# Fitting a minibinder to a mycobacterial transcriptional regulatory protein

The surface we are covering is a mostly helical patch near the C-terminal end of a transcriptional regulatory protein from Mycobacteriaceae. Alanines, methionines and phenylalanines fill its middle, with aspartates and arginines around the edges. A 72-residue minibinder lays two helices across it. Every structure and change in binding here comes from computation, and none has been measured.

The target sequence: MQDWVQAGFRILAEDGVKALTIDRLCRRLGVTKGSFYWHFSDMKTYRQALVETWAAVRDEDRGDFDALSALPPRERLSRMMTSLVGPRHWMLERAMREWARSEDSVAEAVRSSDRRVLKAVRQVFLDDGFDPDAADMRANATFAAGIGFLHLAGSRPSPRAVGRREQFLDVMLRH

The starting binder: GRRRRQRREVEDLFRFARDFFPYMGSLLRRRNRDADGEDGSEEGFRRRRRIYLRLMRDMAPFFASMLRDILS

Folding the sequences together gives this model.
């Protein structure tokens, strides 16, 4: 079960949803199509399991964000940004957003995840003493910039790009 | 080379700005209220506008510095 999901995430991140086929999964795992059908009735069921697993991992990330509450606001934002645009995450994140363009259930999962992340970012600004309207505006700006940086990541992030992201967070936290 | 890298970075910055700044403008125009808030009031709009303009002012040097680095 776990191996099937990880193989699917890799295929999505590398080649997108159109490459997500039973043949491609079986070749990557070194197993037969019979093994696939033992776990999943069809590709629709498998794809739903992928989306649900992705969403559940994002829910765990929100729990991890709560654990950051003892850290300075700047470090909290930096870690949240890294979870989105870091080298391990940005390809899958981008692939999920592209998949969402063609499938409503994926779009809803992405929107639901984004609302939870935005709430966590807003709380950082509230904890740093911004009033609710300022915290809301800055959280939305920070999140929108994070999505923008995701699309600028290219094939690999550069130290220059990382430095610019960190400078941007300093601006967002300026009273 | 350097000229090709510089062109890619300028294009990337332009794509970023093309999406980011209209999104920020839409936040100012948003009139959604909390369950019992004053967010739709004239006073609420003026407060959000003041916050928005302050944030745009604070971001301007960041974008100027980024463009200078790309073009240098």
């Amino acid at each position: 079960m776990q191996d099937w999901v990880q193989a699917g995430f890799r295929i999505l991140a590398e080649d997108g949803v159109k490459a997500l086929t039973i043949d491609r999964l079986c070749r990557r795992l070194g197993v037969t199509k019979g093994s696939f059908y033992w776990h999943f009735s069809d590709m629709k069921t498998y794809r739903q399991a992928l989306v649900e697993t992705w969403a559940a991992v994002r829910d765990e990330d929100r729990g991890d964000f709560d654990a950051l509450s003892a850290l300075p606001p700047r470090e909290r934002l930096s870690r949240m940004m890294t979870s989105l645009v870091g080298p391990r995450h940005w390809m899958l994140e981008r692939a999920m957003r592209e998949w969402a363009r063609s499938e409503d259930s994926v779009a809803e999962a992405v929107r639901s995840s984004d609302r939870r992340v935005l709430k966590a970012v807003r709380q950082v600004f509230l904890d740093d003493g911004f009033d609710p309207d300022a915290a809301d505006m800055r959280a939305n700006a920070t999140f929108a910039a994070g999505i923008g940086f995701l699309h600028l990541a290219g094939s690999r992030p550069s130290p220059r790009a990382v430095g610019r992201r960190e400078q941007f967070l300093d601006v967002m936290l300026r009273h | 080379g350097r000229r090709r890298r510089q062109r890619r970075e300028v294009e990337d910055l332009f794509r970023f700005a093309r999406d980011f700044f209209p999104y920020m403008g839409s936040l100012l125009r948003r009139r959604n209220r909390d369950a019992d808030g004053e967010d739709g009031s004239e006073e609420g709009f003026r407060r959000r506008r003041r916050i928005y303009l302050r944030l745009m002012r604070d971001m301007a040097p960041f974008f100027a510095s980024m463009l200078r680095d790309i073009l240098s």

All substitutions are in the binder, and residues numbered above 100 belong to the target.

## Y23→T + D39→L + L55→R

Y23, in the first helix, hydrogen-bonds to the target's N140 and rests against A144. D39, in the loop, lies near the like-charged D133, while L55, in the second helix, touches R138 and M172. Is the predicted effect of these substitutions on affinity positive, negative or null?

Strongly negative, and we keep the starting design. The model finds no reliable placement for the variant. A plausible culprit is the arginine, which puts positive charge at a greasy site beside R138.

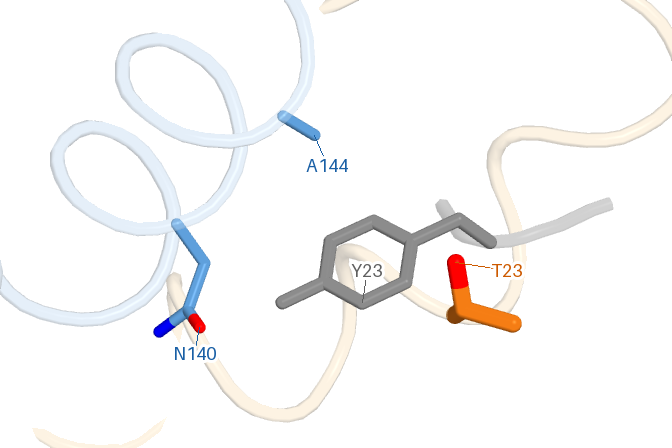
Y23→T is laid onto the earlier design's pose near N140 and A144, with the old side chain gray, the new one orange and target residues blue. Only one of the repeated predictions is pictured each time, with dashes for its possible hydrogen bonds; a bond that most other predictions lack is treated as absent in the text.

## Y23→S + R48→Y

Y23 again gives up its ring, along with its hold on N140. R48, in the second helix, only grazes the target's D133 and M137. How does this pair change predicted binding?

It leaves binding about as is, so neither substitution is kept. S23 just brushes A144, but Y48 settles against D133, D136 and M137 and hydrogen-bonds to D136. Gains there may offset losses at 23, or Y23 may matter less than its contacts suggest.

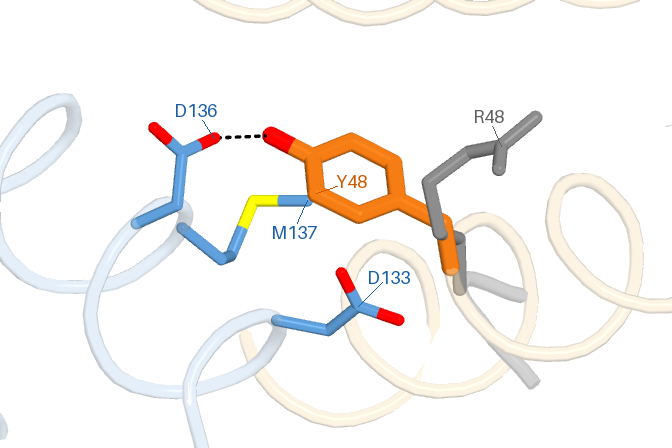
R48→Y is shown with the target's D133, D136 and M137.

## R49→L + Y52→F + M66→F

All three sit in the second helix. R49 has no lasting contact with the target, Y52 touches M137, and M66 touches R164. Should this variant bind less or more avidly than the best design so far?

Less avidly, the model says, and we set it aside. F52 and F66 keep the same partners and L49 gains none, so the contacts do not explain the decline.

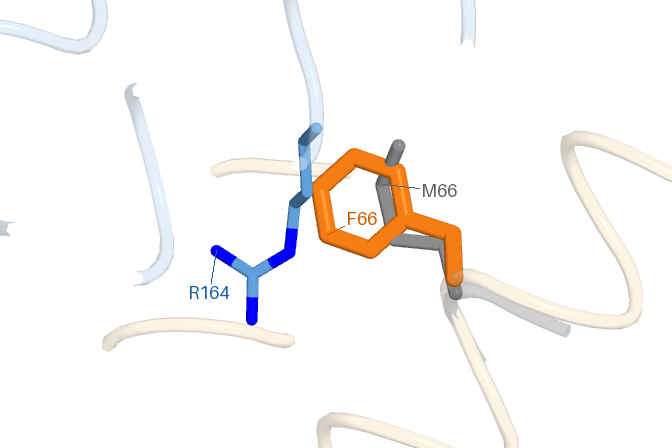
M66→F is shown beside the target's R164.

## R5→A + M24→V

In the first helix, R5 sits near the target's like-charged R160, and M24 leans on A141. What does the pair do to predicted affinity?

It reduces it, and the starting design stays. A5 removes the apparent repulsion and V24 still reaches A141. Perhaps valine, short and branched, fills the space less well and favors a helix less than methionine does.

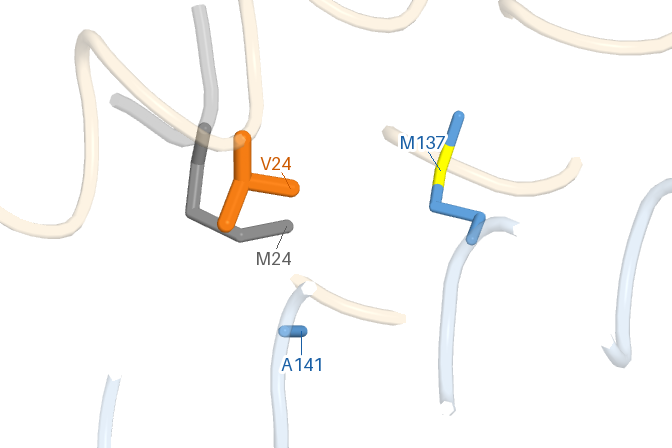
M24→V is shown with the target's M137 and A141.

## R5→D + I51→T

This time the charge near R160 is reversed. I51, in the second helix, nestles among the target's D133, A134 and M137. Is the combination deleterious to predicted binding?

Yes, severely, and it is dropped. D5 forms no lasting contact with R160. T51 keeps A134 and M137 but loses D133, and the binder's F16 parts from F149. A smaller, more polar residue at 51 probably covers this patch poorly.

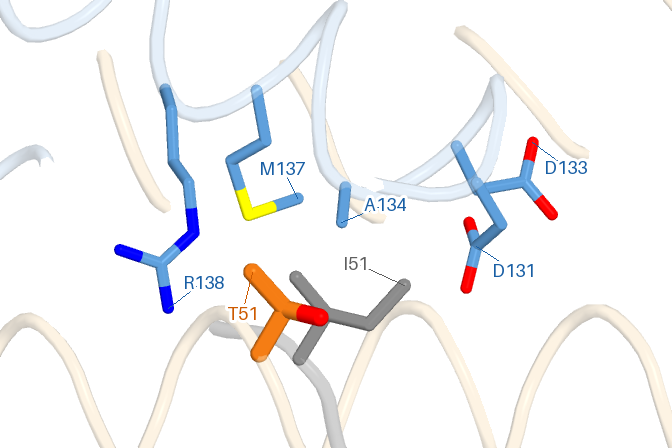
I51→T is shown among the target's D131, D133, A134, M137 and R138.

## F16→Y + Y52→L

F16, in the first helix, fits against the target's A145, G148, F149 and L152, while Y52 covers M137. What happens to binding with these replacements?

It is predicted to deteriorate, so we keep neither. Y16 loses F149, and although L52 still touches M137, the binder's R54 loses its hydrogen bond to the H175 backbone. The added hydroxyl at 16 may suit its nonpolar surroundings badly, though both variants replacing Y52 have also fallen short.

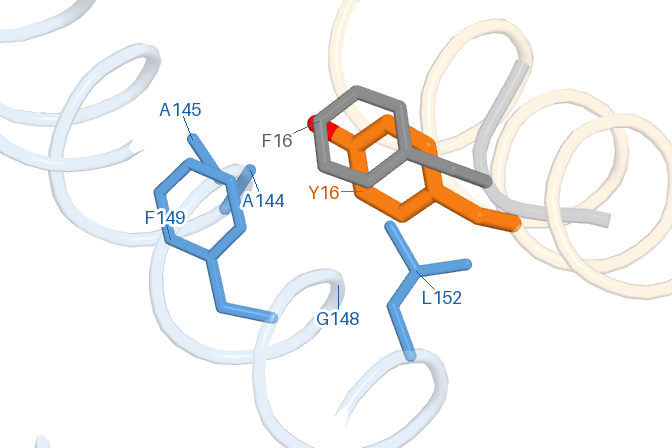
F16→Y is shown with the target's A144, A145, G148, F149 and L152.

## R54→H + D58→H + I70→V

Along the second helix, R54 hydrogen-bonds to the backbone of the target's H175, D58 lightly brushes R138, V171 and R174, and I70 just reaches R164. Does predicted affinity rise, fall or hold?

It falls steeply, and the variant is discarded. H54 loses the hydrogen bond, H58 only skims V171, and V70 stays peripheral. New contacts elsewhere, including a hydrogen bond from the binder's D19 to H151, do not compensate. Arginine's reach and aspartate's charge may both be missed.

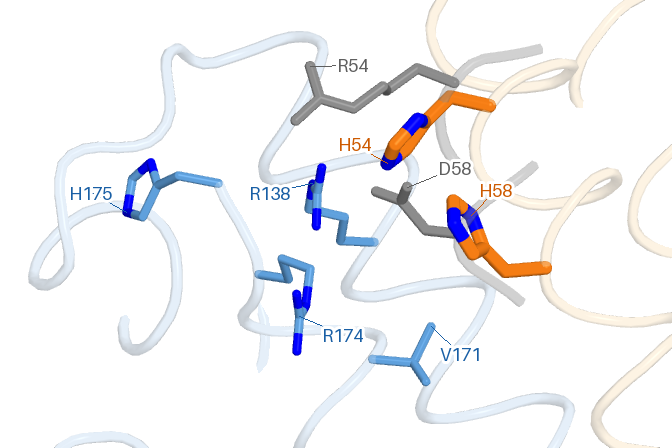
D58→H and R54→H are shown with the target's R138, V171, R174 and H175.

## R47→Q + D58→N

R47, in the second helix, forms a salt bridge with the target's D133, and D58 lies near R138 and R174. How does neutralizing both change predicted binding?

It erodes binding badly, leaving no trustworthy pose, and we move on without it. Each substitution removes a charge opposite to that of nearby target residues, so lost attraction is a reasonable guess.

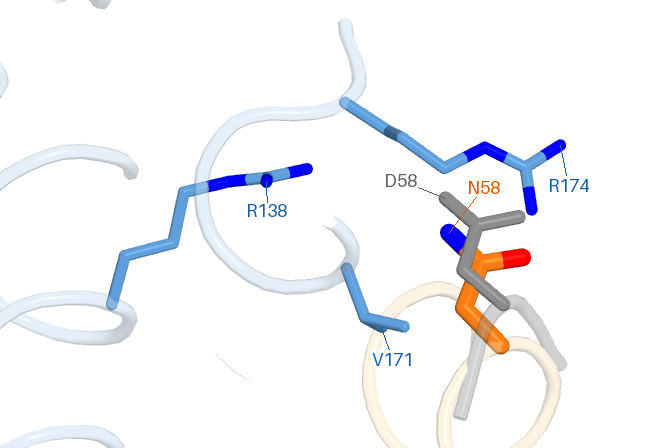
D58→N is shown near the target's R138, V171 and R174.

## D58→Y + D69→Y

D58 borders the target's R138 and R174, and D69, late in the second helix, forms a salt bridge with R164. With tyrosines here, is the binder expected to hold on less or more avidly?

Far less avidly, so both aspartates stay. The model cannot settle on a bound arrangement. Bulky neutral rings presumably make poor replacements for small acids facing arginines.

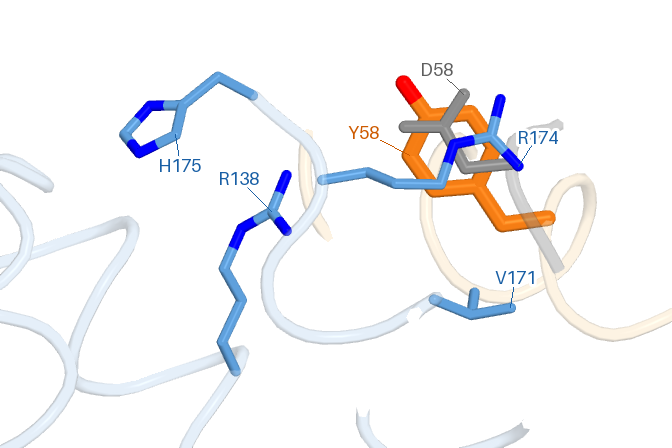
D58→Y is shown with the target's R138, V171, R174 and H175.

## E9→Y + F20→V + D58→E

In the first helix, E9 grazes the target's R160, and F20 lies across A141, A144 and A145. D58 sits by R138 and R174. What do these substitutions do to predicted affinity?

They reduce it greatly and are rejected, with no dependable pose to inspect. Alanines leave room for a large partner, which valine probably cannot fill. E58 preserves the charge, yet every variant replacing D58 has fared very poorly, always alongside other substitutions.

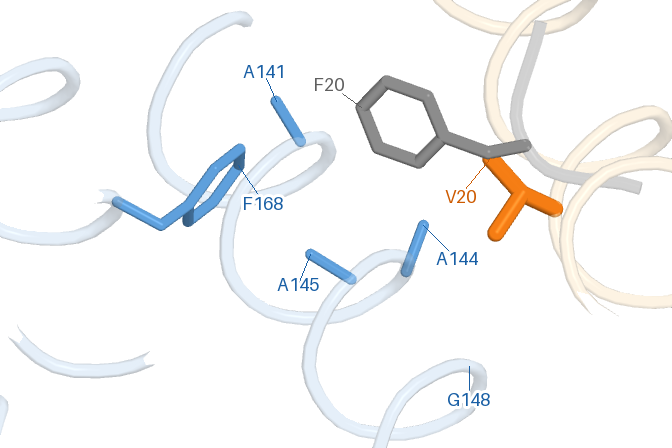
F20→V is laid onto the earlier design's pose near the target's A141, A144, A145, G148 and F168.

## F21→Y + L27→F

Both lie in the first helix. F21 makes no lasting contact with the target, while L27 touches M137 and N140. Is this pair deleterious to binding?

No, it is predicted to be advantageous, and the variant becomes the best design so far. F27 keeps leucine's partners and adds D136. Nearby, the binder's M24 reaches N140, and its R31 forms salt bridges with D133 and D136. The broader ring at 27 is the likelier contributor, since Y21 stays off the target, but neither is tested alone.

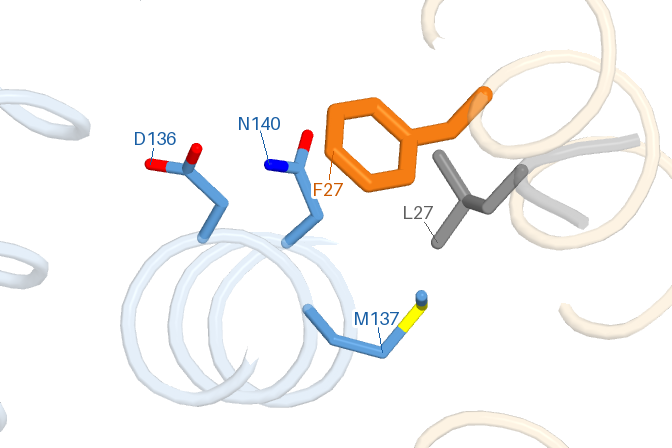
L27→F is shown with the target's D136, M137 and N140.

## R47→Q + R48→V + R54→W

In the design now carrying Y21 and F27, both R47 and R48 form salt bridges with the target's D133. R54 bonds to the H175 backbone, despite the like-charged R138 nearby. What happens when all three are replaced?

Predicted binding deteriorates sharply, and the arginines stay. No convincing pose emerges. Since R48 was replaced earlier without net cost, the losses at 47 and 54, or their combination with it, are the likelier causes.

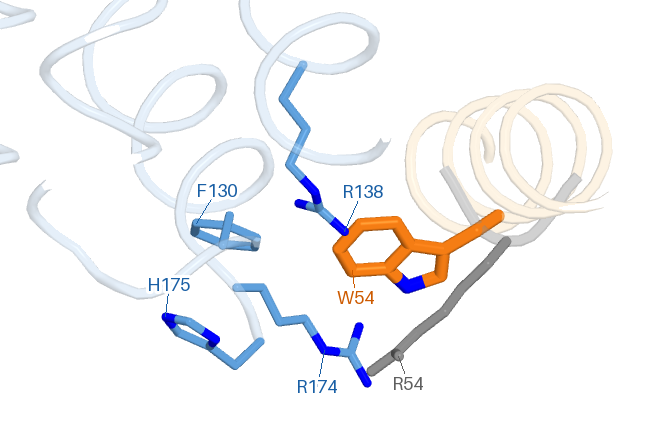
R54→W is laid onto the earlier design's pose near the target's F130, R138, R174 and H175.

## R15→Q + M24→W + L55→D

R15, in the first helix, touches the target's H151. M24 now contacts M137, N140 and A141, and L55 contacts M137, R138 and M172. Is the predicted effect positive, negative or null?

Very negative, so nothing is carried forward. The binder's position becomes uncertain. Tryptophan may crowd the space at 24, and aspartate would put a charge against methionines, a cost that R138 may not repay.

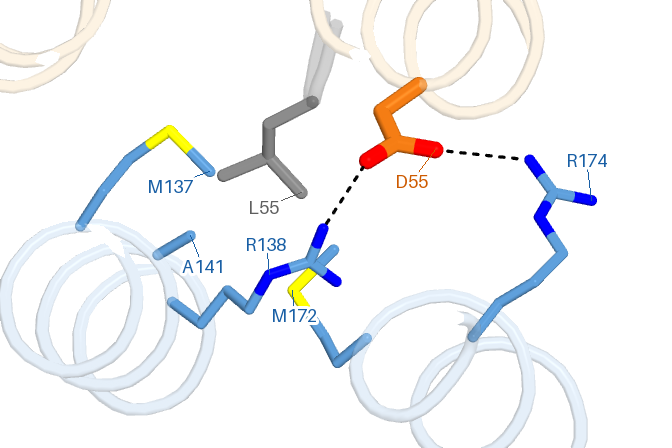
L55→D is shown with the target's M137, R138, A141, M172 and R174.

## Y23→R + F27→M + L55→A

Y23 holds the target's N140 and A144, F27 spans D136, M137 and N140, and L55 sits between M137 and M172. How does replacing them change predicted binding?

It erodes binding heavily, and this variant too is set aside without a credible pose. Two rings and a leucine disappear together. Arginine, aspartate and alanine at 55 have all accompanied large losses, suggesting that the site needs nonpolar bulk.

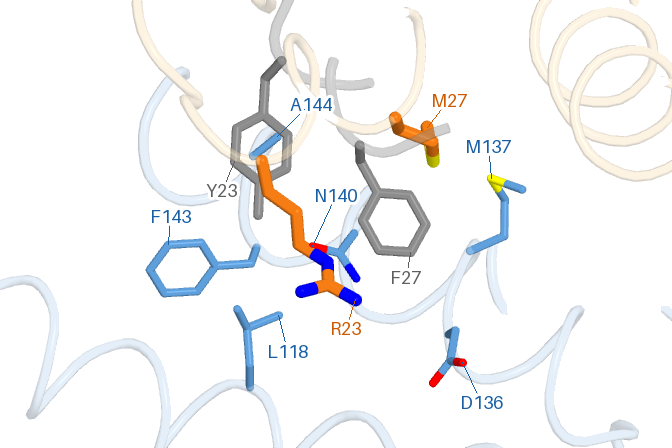
Y23→R and F27→M are laid onto the earlier design's pose near the target's L118, D136, M137, N140, F143 and A144.

## P22→S + R31→M + G37→D

Neither P22, in the first helix, nor G37, in the loop, keeps contact with the target. R31, in the first helix, forms salt bridges with D133 and D136. Should this variant bind less or more avidly than the best design so far?

More avidly, according to the prediction, and we keep all three. M31 gives up the salt bridges and lies against D133 and M137. The binder's D39 is no longer close to D133, and its R15 leaves H151. Added nonpolar contact may help, as may removing a helix-disrupting proline, but we cannot divide the credit.

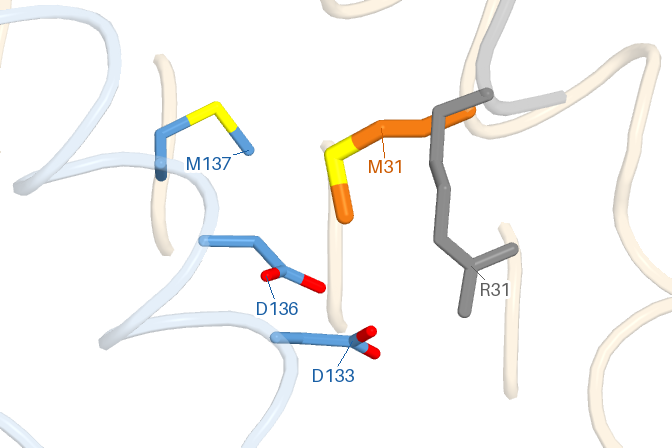
R31→M is shown with the target's D133, D136 and M137.

## What this target wants from a binder

The best design overall carries F21→Y + P22→S + L27→F + R31→M + G37→D. It is predicted to bind better than the start, with a confidently modelled interface.

Its sequence: GRRRRQRREVEDLFRFARDFYSYMGSFLRRMNRDADDEDGSEEGFRRRRRIYLRLMRDMAPFFASMLRDILS

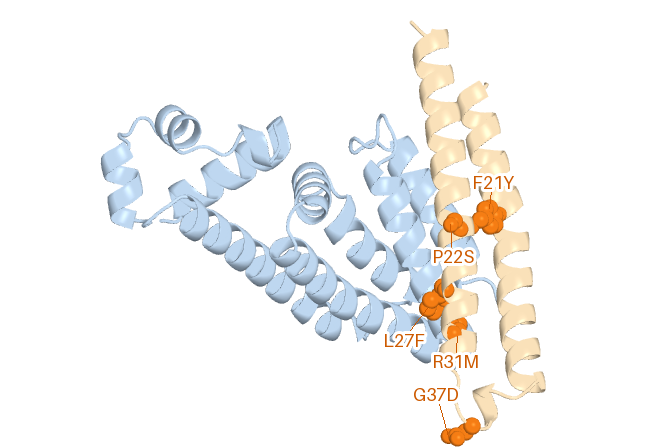
The whole final complex has the target in pale blue, the binder in pale orange and the side chains that differ from the start as orange spheres.

Because substitutions came in groups, the lessons for single positions are inferences. The predictions favor a continuous nonpolar face on the binder: F16 against the target's A145, G148, F149 and L152, F20 over the alanines, and M24, F27, M31, I51, Y52 and L55 around M137. The binder's M59 and F62 extend this face over F168, though neither was varied. Y23 bonds to N140 but can go without net loss when Y48 comes with it.

At the rim, the predictions favor arginine at 47 facing the target's D133, arginine at 54 reaching the H175 backbone, and aspartates at 58 and 69 near the target's arginines. They disfavor shrinking the central side chains, making them polar or charged, enlarging 24 to tryptophan, and stripping away those rim charges. Not every salt bridge needs saving, however, since the best design trades those at 31 for a methionine against the target's M137.